# Substitutions in a nanobody against the UPF0102 protein DDW79_02590

A tyrosine in a loop just beyond a helix marks the binding site on DDW79_02590, a UPF0102 protein from Chloroflexota. The starting nanobody sets CDR2 against this ring and the nearby strands, while CDR1 and CDR3 reach the helix. All structures and outcomes here are computed predictions, and none has been checked by experiment.

Target sequence: MGTKKQELGRWGEQVASDYLSQKGYEIIGRNIQTPHGEIDILASLEQTLIFIEVKTRTNTLYGDPENSITSRKLIHMEESAGYYIQNTEYTGTWQCDVIAILKLATKPHEIVHFENVIS

Starting binder: QVQLVESGGGSVQAGGSLRLSCAASGSSFRLPTMGWYRQAPGKQRELVAAIDVVGTPKYADFVKGRFTISRDNAKNTVYLQMNSLKPEDTAVYYCKAIDGGSGGSVPPQQYWGQGTQVTVSS

Predicted starting complex, target first:
Amino acid sequence: MGTKKQELGRWGEQVASDYLSQKGYEIIGRNIQTPHGEIDILASLEQTLIFIEVKTRTNTLYGDPENSITSRKLIHMEESAGYYIQNTEYTGTWQCDVIAILKLATKPHEIVHFENVIS
Amino acid sequence: QVQLVESGGGSVQAGGSLRLSCAASGSSFRLPTMGWYRQAPGKQRELVAAIDVVGTPKYADFVKGRFTISRDNAKNTVYLQMNSLKPEDTAVYYCKAIDGGSGGSVPPQQYWGQGTQVTVSS
């Protein structure tokens, strides 16, 4: 049972939500289910709808390739966003973002926000 | 489970104003799309105005700047300010909302209110 991983994921999503709010984003929803996967956070900024995936790690090695976004991951993100947009009849601008969080045992956590990862 | 309650309809003289409200209950999540449709006797229901999750409005051509849609996302409530009303605006006005699946629901659901009568006399 991956209880610690589930707790880490929930913590990371809350950290990301707080980060976004402090930067002026409006949080619209969290953990939105689609047939193509879960949208971790849905937010808006300046009338742009932003679909956010949160990745949380405890590894202290920086520059690890695991921070890279695979083509398959991008496809799943885009499909989930497309489903939401189609089924809510949204026709405005939108983008997909990734927020990567490194949880450190004895130091403040680190956040990296990758904007508009699909282009 | 979403229930839409319209209010603010009534009778007014041509050139007057009315403000419609539609409150959604039964959802703890923000509804992504809300809007107003109308239906006059013998006619098909038609879009008046809609507002999306980020607050961008859309209006039917016949509105021509006379109506303004807005929303209060915290209350899941949508408003339609109707100014310069004409007899042709006489209809039953219906609120529509789309759930969007924001509570883990799949597929999304569409909801309609019971309607509120707007009557504009010349």

Residues are numbered sequentially along each chain, not by an antibody scheme.

1. When you put R30→H into the binder, predicted affinity falls below that of the starting design. In CDR1, the arginine lies against target E26 and I28 and forms a salt bridge with E26. Histidine keeps I28, reaches target I32 and hydrogen-bonds to Y84, while binder P108 gains target T88. These additions apparently cannot replace the charge pair.

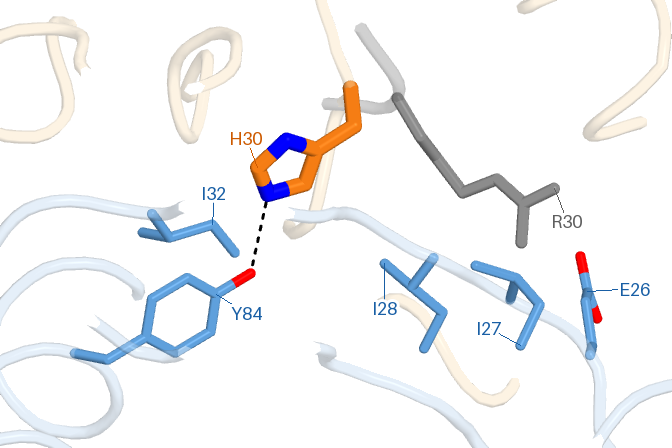
R30→H near target E26, I28, I32 and Y84, with the old side chain gray, the new one orange and target residues blue. In every panel, a dashed line is a polar contact in that particular model; the text counts only contacts that most of the models share.

2. Introducing P107→N lowers predicted affinity. Both side chains at this CDR3 position only graze target Y83, so contacts do not explain the loss. Proline may help by restricting the loop's shape.

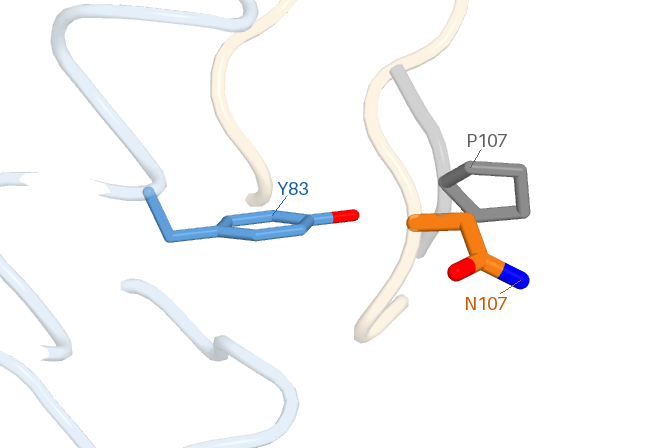
P107→N beside target Y83.

3. In predicted binding, the V106→P variant is about unchanged. The CDR3 valine rests on target Q33 and P35, whereas proline makes no lasting contact. That packing may be dispensable, or a stiffer loop may offset its loss. The starting design remains the running best.

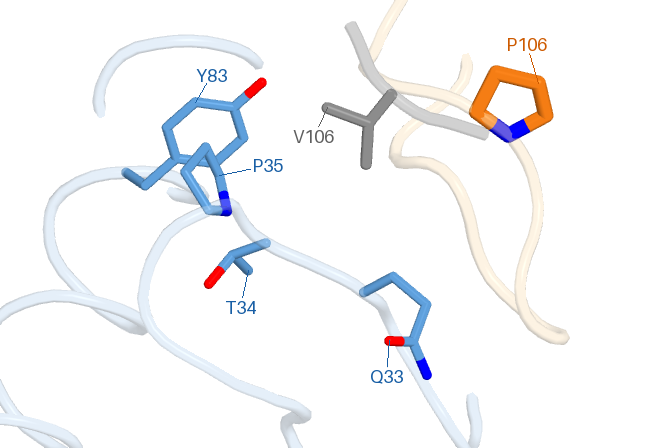
V106→P with target Q33, T34, P35 and Y83.

4. With G104→N in the binder, modelled affinity falls. The CDR3 glycine brushes target Q33, but asparagine finds no stable partner, and binder R30 loses its packing on target E26 and I28 along with its salt bridge. Replacing a flexible glycine may therefore disturb the interface beyond its own loop.

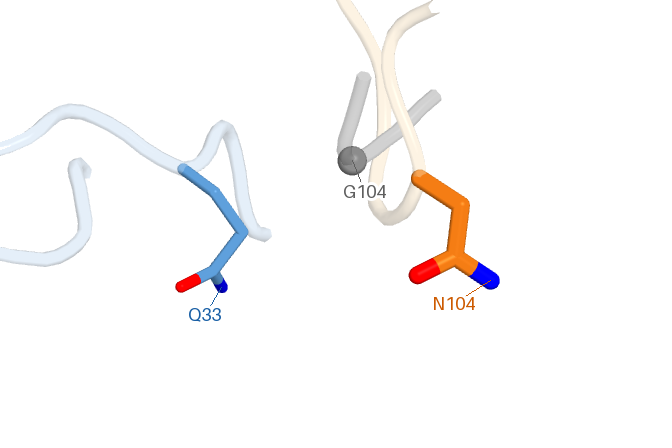
G104→N beside target Q33.

5. Introducing P32→L leaves expected affinity about the same. The CDR1 proline sits against target Y84 and T88, contacts that leucine gives up. Binder T33 also loses its hydrogen bond to the target T88 backbone, and binder V53 loses target Y90. New packing of binder L31 on target I28 and I32 may compensate. The substitution is not kept.

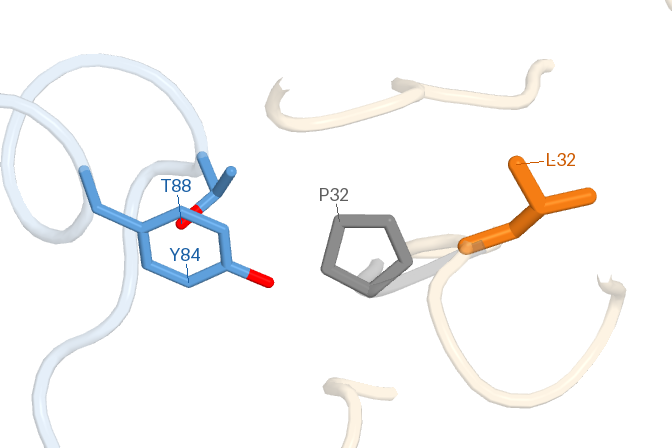
P32→L with target Y84 and T88.

6. Computed binding of the G101→N variant is impaired. This CDR3 glycine lightly touches target I32 and Q33, and asparagine retains only the faint I32 contact. So small a change explains little, although the loop may need glycine's backbone freedom.

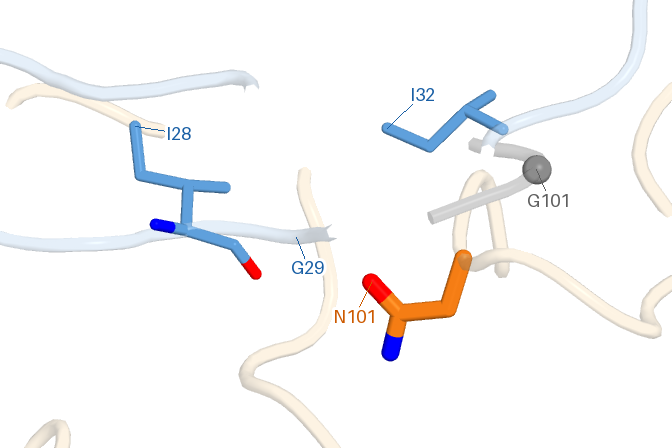
G101→N near target I28, G29 and I32, with the old binder laid onto the new pose.

7. When you put K96→R into the binder, predicted affinity rises. Both residues form a salt bridge from the base of CDR3 to target E89, so the partner is the same. Arginine's longer reach and broad guanidinium group plausibly give the pair better geometry. This variant becomes the running best.

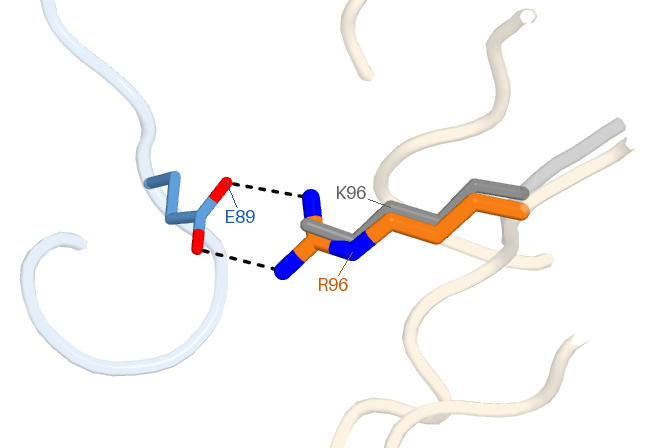
K96→R beside target E89.

8. Introducing V53→S sharply lowers predicted affinity. The CDR2 valine nestles among target I28, L49 and Y90, a hydrophobic patch. With serine, the binder cannot be placed reliably on the target. A small polar side chain is probably a poor match for this surface.

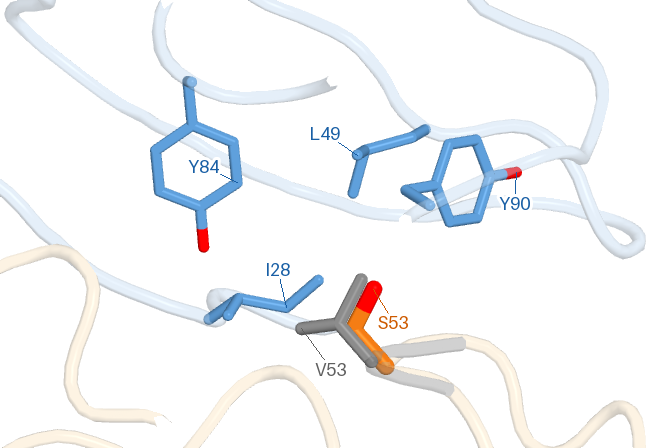
V53→S with target I28, L49, Y84 and Y90.

9. In modelled binding, the T33→K variant is improved. The CDR1 threonine hydrogen-bonds to the backbone of target T88. Lysine instead bonds to the backbone of E89 and adds a salt bridge to its side chain. Extra positive charge near this glutamate seems to outweigh the loss of packing between binder P108 and target Y83. The running best now carries T33→K/K96→R.

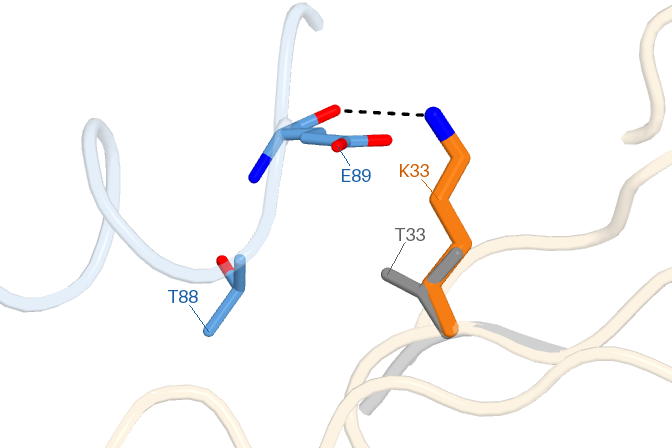
T33→K beside target T88 and E89.

10. When V53→S goes into this new running best, expected affinity again falls steeply. Valine's packing on target I28, L49 and Y90 gives way to a complex with no dependable arrangement. The added lysine evidently cannot make up for this hydrophobic contact.

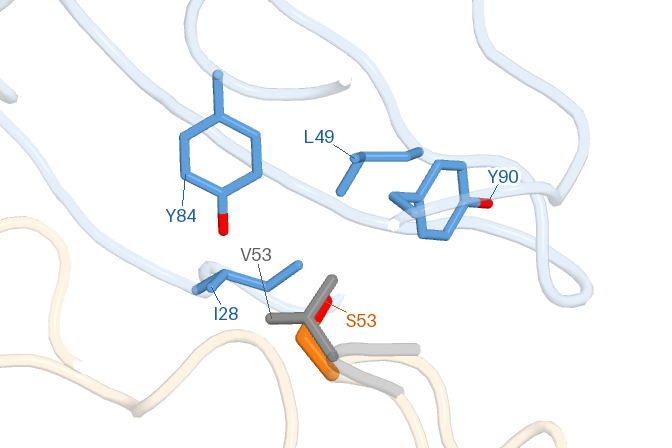
V53→S near target I28, L49, Y84 and Y90, with the variant laid onto the earlier design's pose.

11. Introducing F29→W keeps predicted affinity roughly level. The CDR1 phenylalanine has no persistent contact in this comparison, whereas tryptophan lies along target I28, G29 and R30. The binder's own R30 also gains a backbone-to-backbone hydrogen bond with target I28. The added contacts bring no clear benefit, for reasons they do not reveal, and phenylalanine stays.

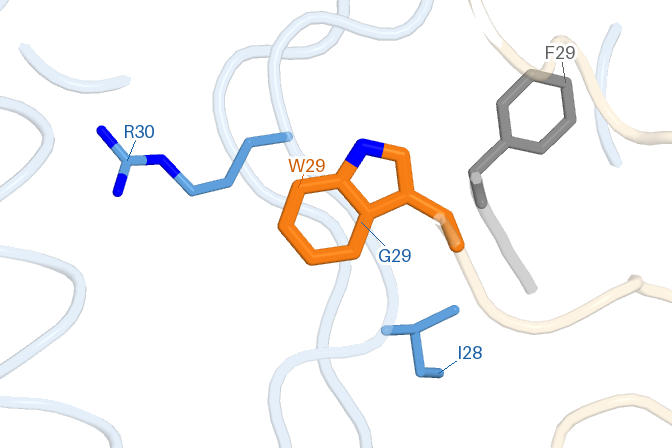
F29→W with target I28, G29 and R30.

12. Computed binding of the T56→S variant is essentially unchanged. Either residue at this CDR2 position hydrogen-bonds to target Q47, which suggests that threonine's methyl group contributes little. The running best keeps threonine.

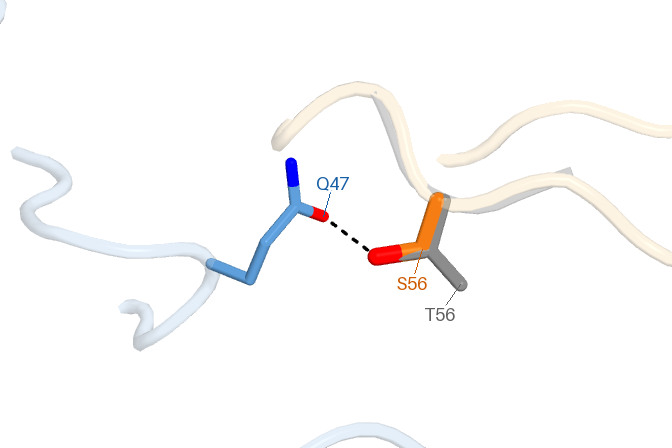
T56→S beside target Q47.

13. When you put R30→S into the binder, predicted affinity drops greatly. Serine still touches target I28 and makes a backbone-to-backbone hydrogen bond with it, but the salt bridge to target E26 disappears. Binder N73 gains a hydrogen bond to E26. As with histidine, neutral contacts seem a poor exchange for arginine's charge.

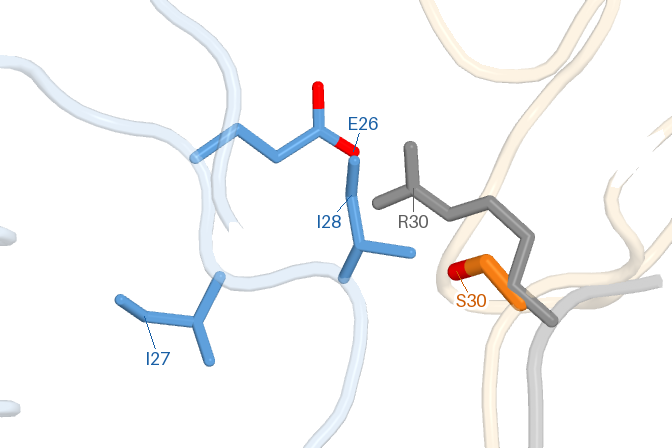
R30→S with target E26, I27 and I28.

14. Introducing V54→Y markedly lowers modelled affinity. The CDR2 valine fits against target S44, Q47, L49 and Y90. With tyrosine the binder adopts a different pose, in which the new residue meets target P35, H36 and Y83 and hydrogen-bonds to H36. The ring is probably too large for the original niche.

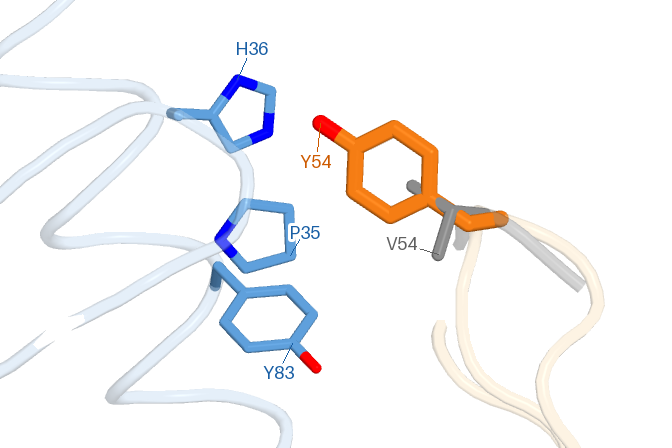
V54→Y near target P35, H36 and Y83, with the old binder laid onto the new pose.

15. In predicted binding, the P108→F variant is improved. In the running best, this CDR3 proline packs only against target N87. Phenylalanine spreads across Y83, Y84, N87 and T88 of the target helix and gains a backbone hydrogen bond to Y83. Its ring likely covers surface that proline leaves open, and the substitution is carried forward.

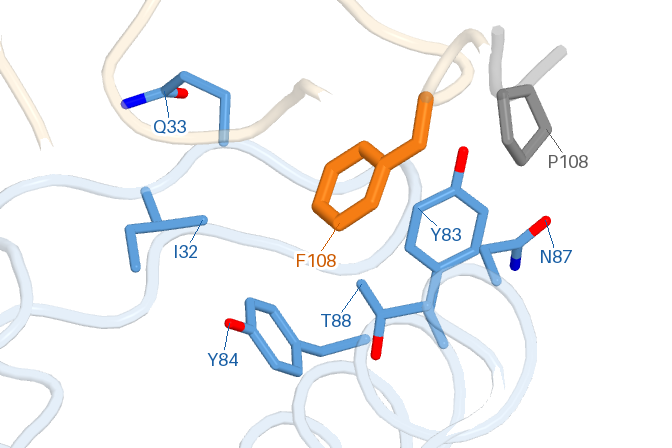
P108→F with target Y83, Y84, N87 and T88.

16. When you put F108→Y into the binder, expected affinity falls sharply. Phenylalanine lies on the target helix from Y83 to T88, but the tyrosine variant has no trustworthy placement. Its added hydroxyl may be crowded or buried without a partner, though no contacts are available to confirm this. Phenylalanine stays.

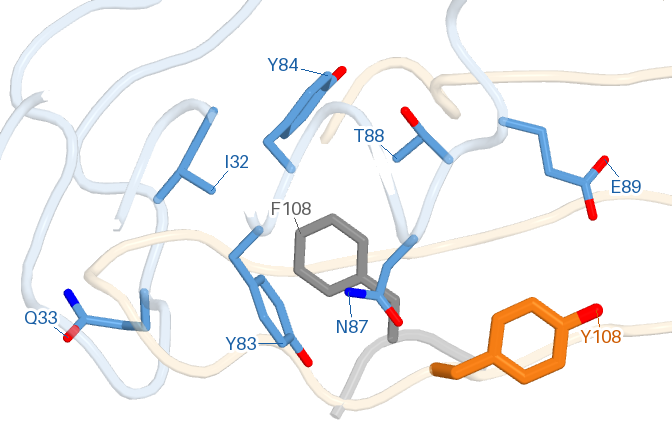
F108→Y near target Y83, Y84, N87 and T88, with the variant laid onto the earlier design's pose.

The best design overall carries T33→K/K96→R/P108→F. It is predicted to bind far better than the start, with a confidently modelled interface.

Final binder: QVQLVESGGGSVQAGGSLRLSCAASGSSFRLPKMGWYRQAPGKQRELVAAIDVVGTPKYADFVKGRFTISRDNAKNTVYLQMNSLKPEDTAVYYCRAIDGGSGGSVPFQQYWGQGTQVTVSS

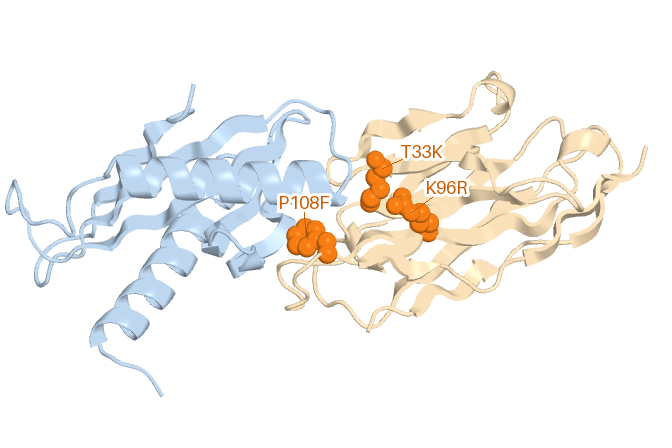
The final complex, with the target pale blue, the binder pale orange and the side chains of T33→K/K96→R/P108→F as orange spheres.

Against this target, the predictions favor hydrophobic packing supported by positive charges. Compact valines at binder positions 53 and 54 suit the patch around target L49 and Y90, and phenylalanine at binder position 108 suits the helix. Binder R30 pairs with target E26, and binder R96 with target E89. Lysine is favored at binder position 33, although the final model shows only its hydrogen bond to the E89 backbone.

The predictions disfavor serine at binder position 53, tyrosine at 54 or 108, histidine or serine at 30, and asparagine in place of G101, G104 or P107. Binder positions 29, 32, 56 and 106 each tolerate the one alternative tried, without a clear gain.